The target is a bacterial metal-sulfur cluster assembly factor, or possibly one domain of it.

Target sequence: MLSKDELLELIRPVIDPEVGFSIVDMGLIYEAAHNEDGTVNVTMTLTTPMCPLGPQIADEVVATLEKHPDISQATLQWSFSPSWNPATMASDEVKWAMGIFS

Starting nanobody, numbered sequentially along the chain: QVQLQQSGGGLVQAGGSLRLSCAASGRTSIIARMGWFRQAPGKEREFVGGIEVEDGEITYADSVRGRFTISRDDAKATVYLQMNSLKPEDTAVYYCATRLKAPVGIPLPTLNIWGQGTQVTVSS

Every structure, gain, loss and tie below was computed rather than measured.

## Mutant 1: R99W

The way I see it, R99W was a large predicted loss for binding. The binder's Arg99, in CDR3, had rested against target Trp96 and Ala97 and hydrogen-bonded to the latter's backbone. The mutant could not be placed reliably, so I can only infer that a broad, rigid indole fitted poorly against this helix.

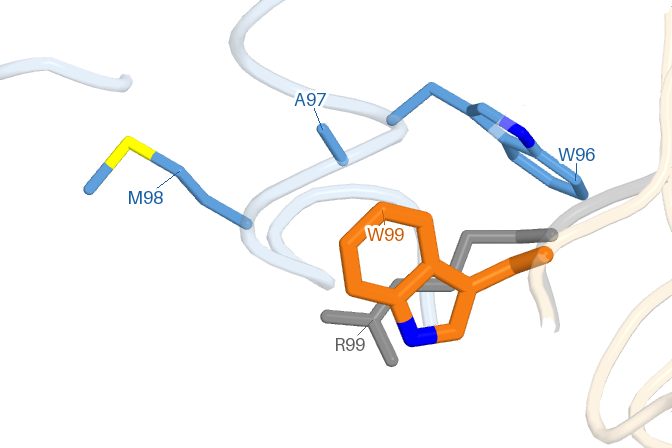
R99W is shown beside target Trp96, Ala97 and Met98, with the old side chain gray, the new one orange and target residues blue. Only one of the repeated predictions is pictured each time, with dashes for its possible hydrogen bonds; the discussion ignores those that don't recur across predictions.

## Mutant 2: G50K

For G50K, the computed call was weaker binding than the incumbent, still the starting design. The binder's Gly50, in CDR2, had only grazed target Trp96. No dependable arrangement emerged with lysine, whose long, charged side chain may have crowded the tryptophan.

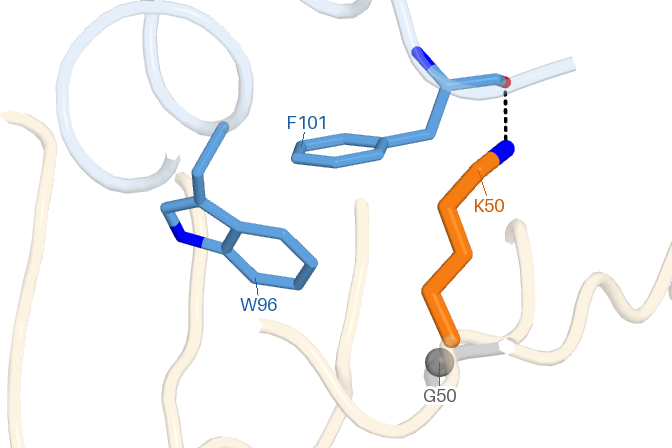
G50K is shown with target Trp96 and Phe101.

## Mutant 3: R99K+N112G

With R99K+N112G, the binder was predicted to hold the target less firmly. Like Arg99, CDR3's Asn112 had leaned on target Trp96 and Ala97, and it also hydrogen-bonded to the target's Glu93 backbone. Lysine kept the positive charge while glycine removed a side chain, but the modelled complex was uncertain and neither replacement could be blamed alone.

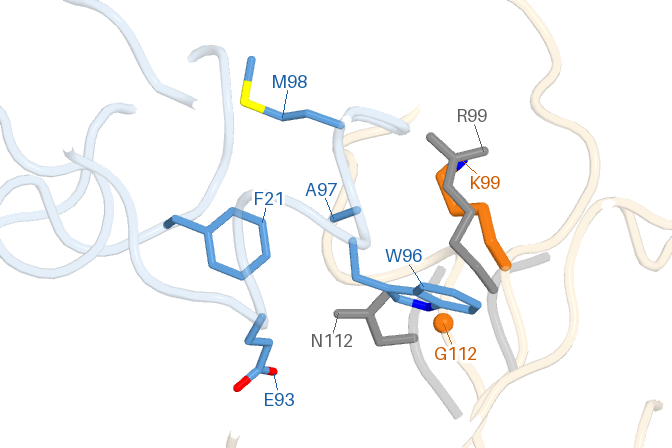
R99K+N112G is shown with target Phe21, Glu93, Trp96, Ala97 and Met98.

## Mutant 4: R99Q

R99Q worsened the predicted affinity. The binder's Gln99 still touched target Ala97, but lost arginine's backbone hydrogen bond and its contact with target Trp96. Binder Asn112 also slipped off target Ala97. The shorter, polar side chain apparently covered this patch less well.

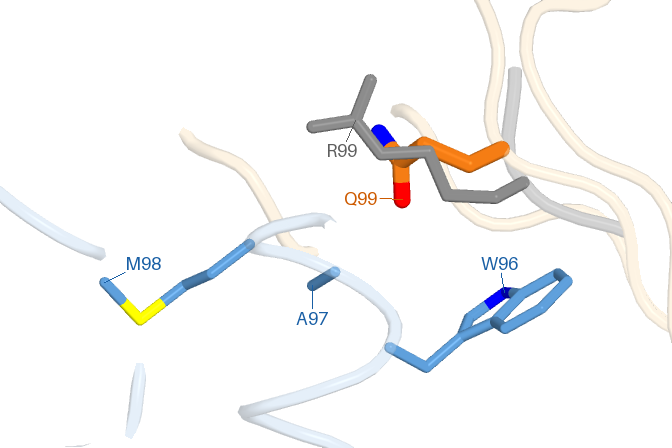
R99Q is shown with target Trp96, Ala97 and Met98.

## Mutant 5: N112F

In the model, N112F made the binder less sticky toward the target. Phenylalanine could not offer the side-chain hydrogen bonding of the binder's Asn112, and its ring may have been too big beside target Trp96 and Ala97. Without a trustworthy structure, that remained a guess.

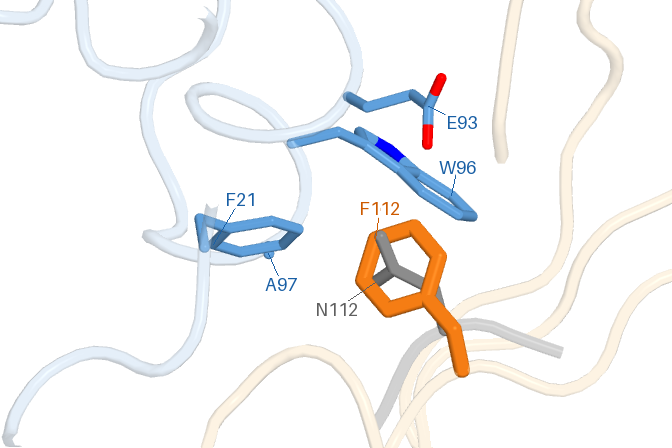
N112F is shown with target Phe21, Glu93, Trp96 and Ala97.

## Mutant 6: G35S

G35S had far lower predicted affinity than the incumbent. The binder's Gly35, in CDR1, had just brushed target Trp96, and the mutant found no convincing placement. Since serine is small, I suspect glycine left room for the tryptophan with almost none to spare.

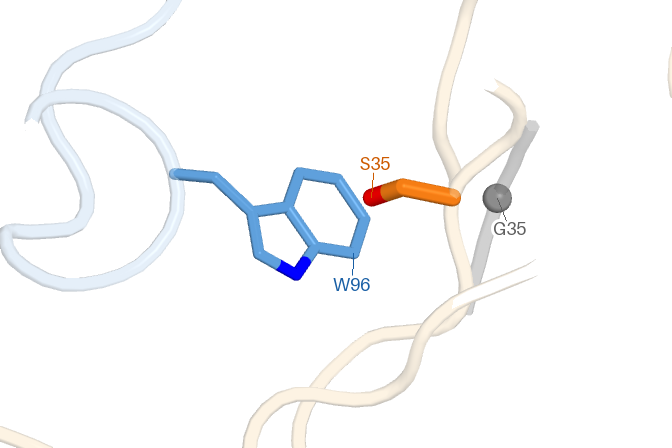
G35S, laid onto the earlier design's pose, is shown with target Trp96.

## Mutant 7: A102P

As I read it, A102P was a predicted gain, and it became the incumbent. Neither alanine nor proline at this CDR3 position touched the target consistently, so contacts did not explain the result. Proline restricts the backbone and may have steadied the loop.

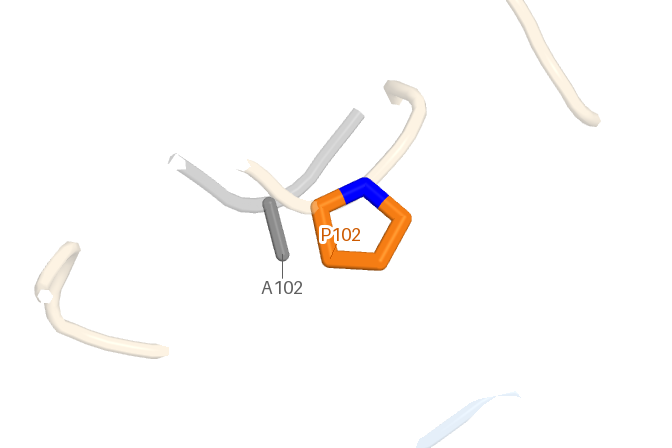
A102P is shown with no target residue close enough to draw.

## Mutant 8: R99L

The computed call on R99L was weaker binding than the incumbent. The binder's Leu99 stayed against target Trp96 and Ala97 but gave up the backbone hydrogen bond. Binder Arg33 gained a bond to the Trp96 backbone. However, binder Arg45 lost its salt bridge to target Glu93, and Asn112 lost both its Glu93 backbone bond and its Trp96 contact. Those neighbouring losses may have tipped the balance.

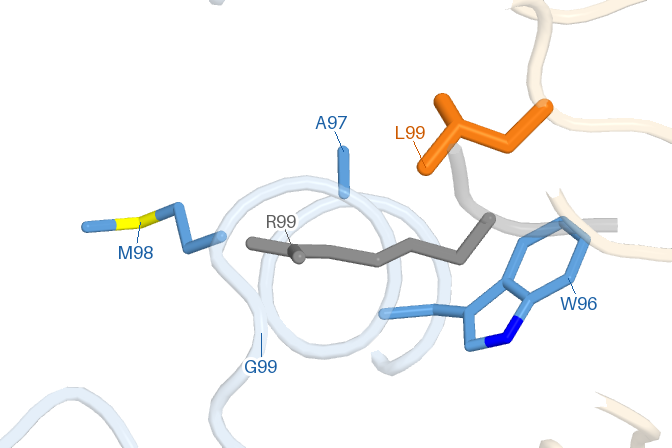
R99L is shown with target Trp96, Ala97, Met98 and Gly99.

## Mutant 9: M34R+P109G+N112V

With M34R+P109G+N112V, the binder was expected to grip more firmly, and all three were carried forward. In CDR1, Arg34 only skimmed target Trp96, as methionine had. In CDR3, Pro109 had lain against target Gly20 and Phe21, whereas Gly109 made a backbone-to-backbone hydrogen bond with target Val19. Val112 kept contact with target Trp96 but lost asparagine's contact with target Ala97 and its bonds to the Glu93 and Ala97 backbones.

Elsewhere, binder Leu108 reached target Met98, while binder Arg45 let go of target Glu93. Glycine's flexibility and free amide hydrogen, which proline lacks, plausibly helped the loops pair, but no replacement was tested alone.

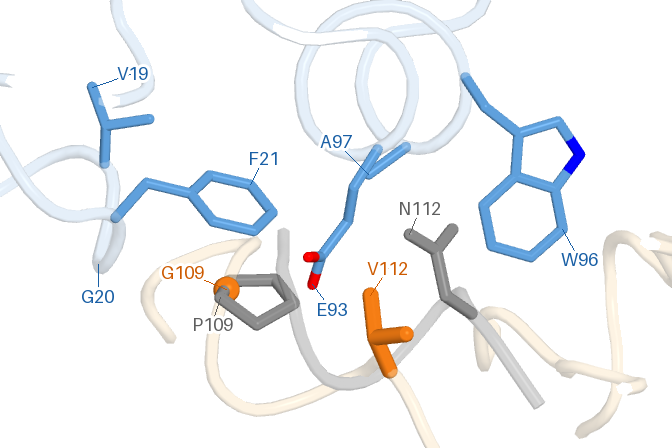
N112V and P109G are shown with target Val19, Gly20, Phe21, Glu93, Trp96 and Ala97.

## Mutant 10: G35Y+T98I+G109V

G35Y+T98I+G109V sharply worsened the predicted affinity and left the complex unresolved. The binder's Gly35 and Thr98 had been at the edge of contact with target Trp96, while Gly109 bonded to target Val19. All three replacements added bulk. Tyrosine was a natural suspect given G35S, but its share could not be separated.

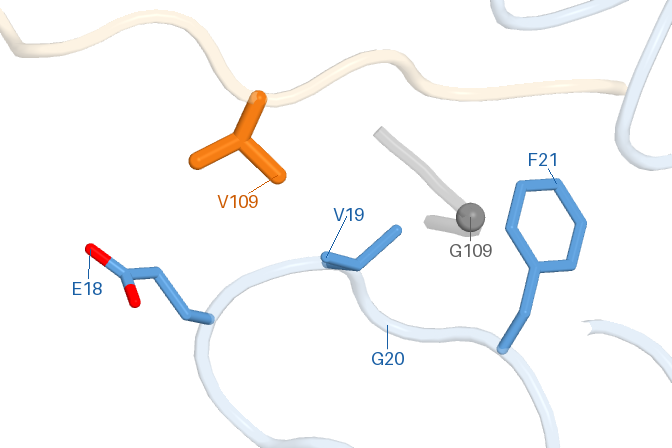
G109V, laid onto the earlier design's pose, is shown with target Glu18, Val19, Gly20 and Phe21.

## Mutant 11: A97Y+T98S

A97Y+T98S left the modelled binder far less sticky. The binder's own Ala97, at the base of CDR3, had nestled against target Trp96, with Thr98 marginally in contact. The mutant had no reliable binding geometry. Tyrosine probably took space the tryptophan needed, although serine may have contributed.

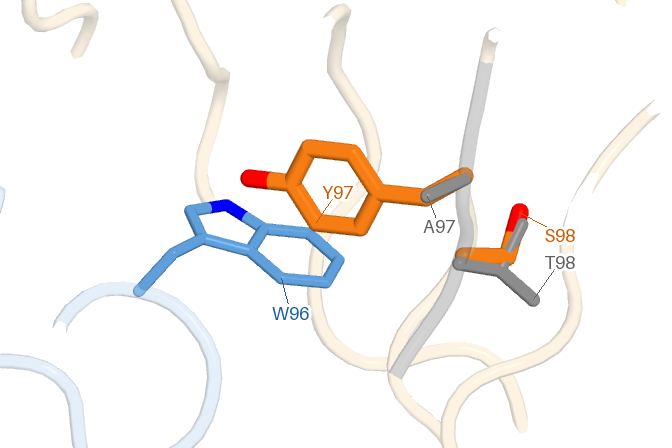
A97Y+T98S, laid onto the earlier design's pose, is shown with target Trp96.

## Mutant 12: R99L

R99L, now on the background containing M34R+P109G+N112V, gave higher predicted affinity and became the incumbent. Leucine again kept the contacts with target Trp96 and Ala97 and dropped the backbone bond. This time binder Val112 gained contact with target Phe21, and framework Trp114 hydrogen-bonded to target Glu93.

The Arg45 and Asn112 polar interactions that leucine had disrupted earlier were already gone. My inference is that it now cost less and fitted well into a more hydrophobic neighbourhood.

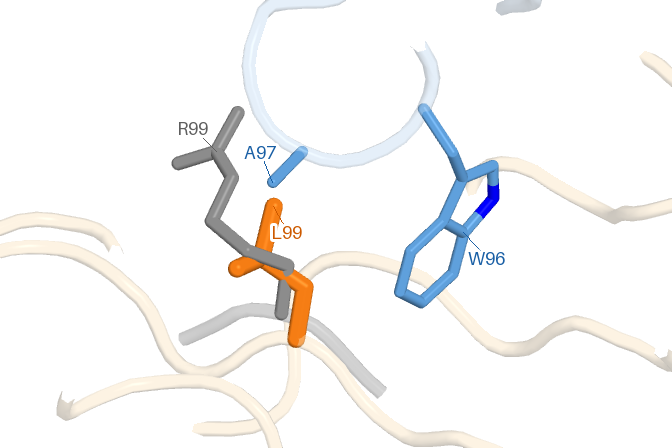
R99L is shown with target Trp96 and Ala97.

## Mutant 13: P103I+T110R

To my eye, P103I+T110R was a computed gain, and both CDR3 replacements were kept. Position 103 had no lasting target contact before or after, and Arg110 only grazed target Gly20, as threonine had. Binder Pro107 newly settled against target Val19, suggesting a loop adjustment that I could not assign to either replacement.

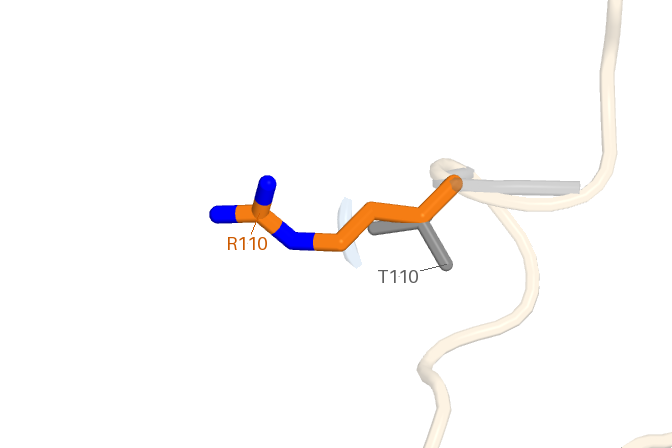
T110R is shown with no target residue close enough to draw.

## Mutant 14: S29D

For S29D, the predicted call was essentially unchanged binding, so the incumbent stayed. Neither residue at this CDR1 position engaged the target steadily, and the added negative charge presumably had little to interact with.

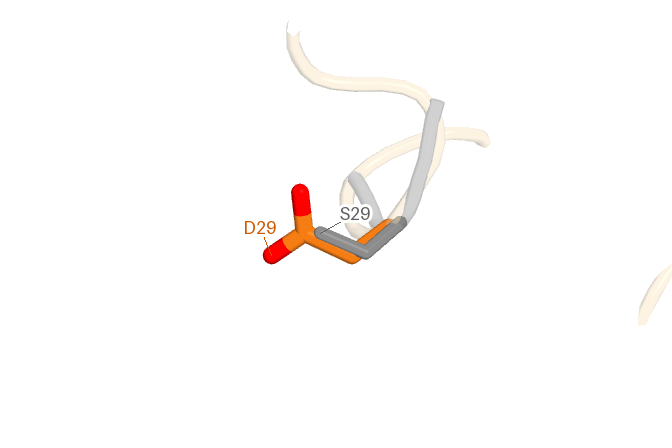
S29D is shown with no target residue close enough to draw.

## Mutant 15: I58L

With I58L, the modelled binder held on about as firmly, and the replacement was not kept. This conservative CDR2 swap made no sustained target contact in either form. Binder Pro107 picked up a contact with target Gly20, without evident benefit.

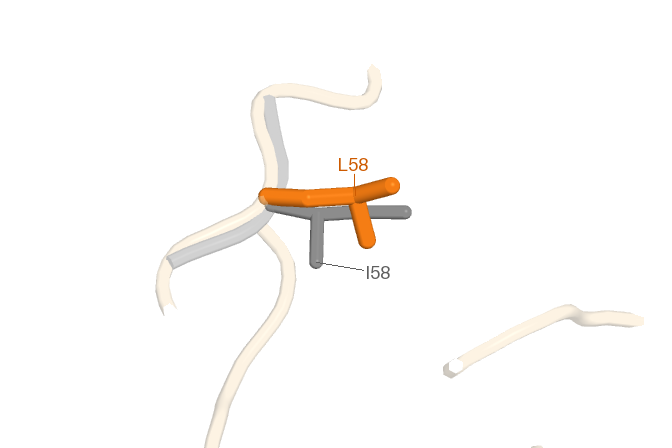
I58L is shown with no target residue close enough to draw.

## Mutant 16: E54D

E54D roughly maintained the predicted affinity, leaving the incumbent in place. It shortened an acidic CDR2 side chain while preserving its charge, and neither version touched the target persistently.

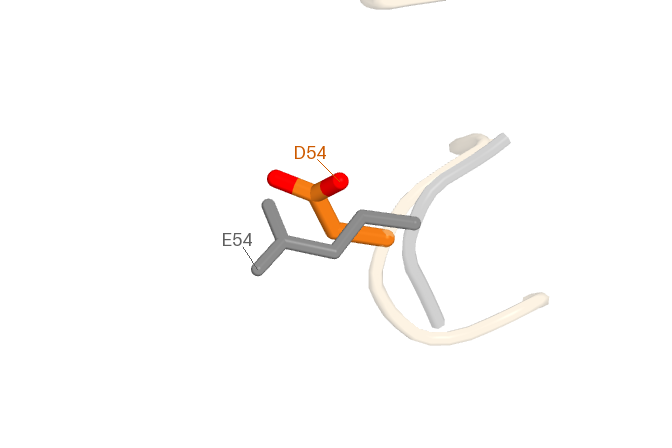
E54D is shown with no target residue close enough to draw.

## Mutant 17: L99Y

L99Y was predicted to make the binder much less sticky. Its Tyr99 retained leucine's contacts with target Trp96 and Ala97 and even hydrogen-bonded to the Ala97 backbone, as did binder Arg33. But binder Leu108 lost target Phe21 and Ala97, and Val112 also lost Phe21. The ring seemingly displaced its hydrophobic neighbours, at a cost the new bonds did not repay.

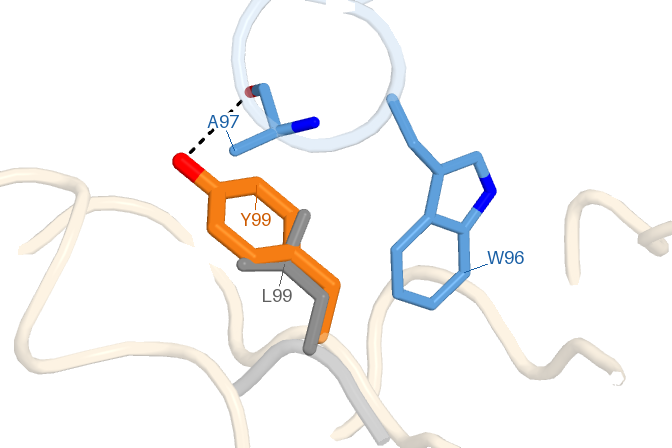
L99Y is shown with target Trp96 and Ala97.

## Mutant 18: L99S

L99S had lower predicted affinity than the incumbent. The binder's Ser99 touched target Trp96 but no longer reached target Ala97. Although binder Arg33 gained a bond to that alanine's backbone, Leu108 and Val112 both left target Phe21, and Trp114 lost its bond to target Glu93. Serine was probably too small and polar to support the surrounding packing.

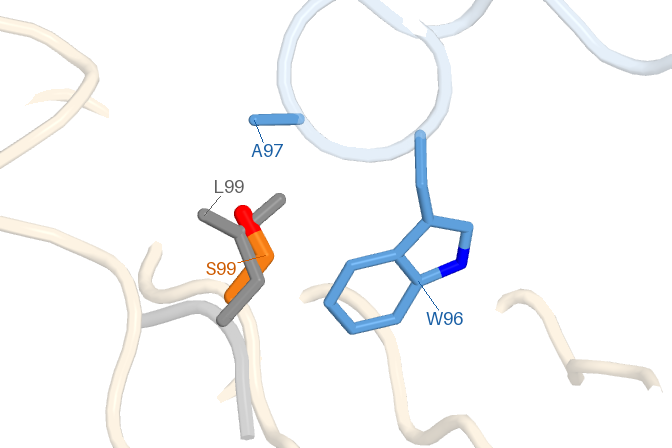
L99S is shown with target Trp96 and Ala97.

## What this target wants

The best design was mutant 13, carrying M34R+R99L+A102P+P103I+P109G+T110R+N112V. It was predicted to bind far better than the start, with a confidently modelled interface.

Final sequence: QVQLQQSGGGLVQAGGSLRLSCAASGRTSIIARRGWFRQAPGKEREFVGGIEVEDGEITYADSVRGRFTISRDDAKATVYLQMNSLKPEDTAVYYCATLLKPIVGIPLGRLVIWGQGTQVTVSS

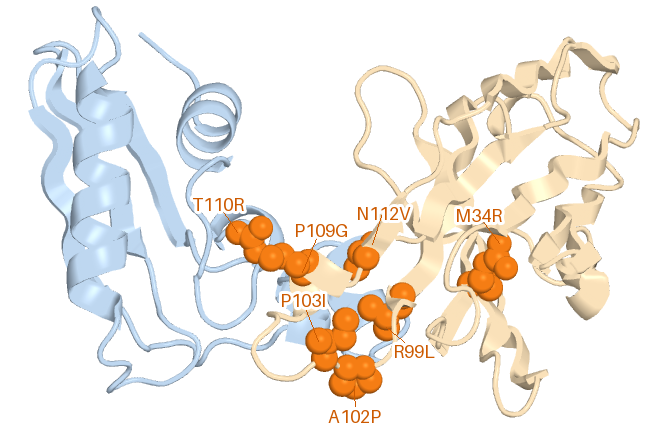
The whole final complex is shown with the target pale blue, the binder pale orange and side chains that differ from the start as orange spheres.

The predictions favor enclosing the target's helical Trp96 with binder Arg33, Phe37, Phe47, Ala97 and Leu99, while keeping glycine at binder positions 35 and 50. Around this core, binder Arg33 bonded to the Trp96 backbone, Phe47's backbone bonded to target Asp92, Trp114 bonded to target Glu93, and Phe47 and Thr59 met target Phe101.

At the target's Val19–Phe21 loop, they favor backbone hydrogen bonds to Val19 from binder Leu108 and Gly109, with Pro107 against Val19 and the aliphatic Leu108 and Val112 covering Phe21. Leucine was preferred at binder position 99 only after M34R+P109G+N112V, and arginine before.

The models argue against aromatic rings at binder positions 99 and 112, probably also 97, and against short polar side chains at 99. They also warn against trading the Phe21 packing for extra hydrogen bonds. The replacements at binder positions 29, 54 and 58 made little difference, and binder Glu44 remained near target Glu9, a like-charge pairing that went untested.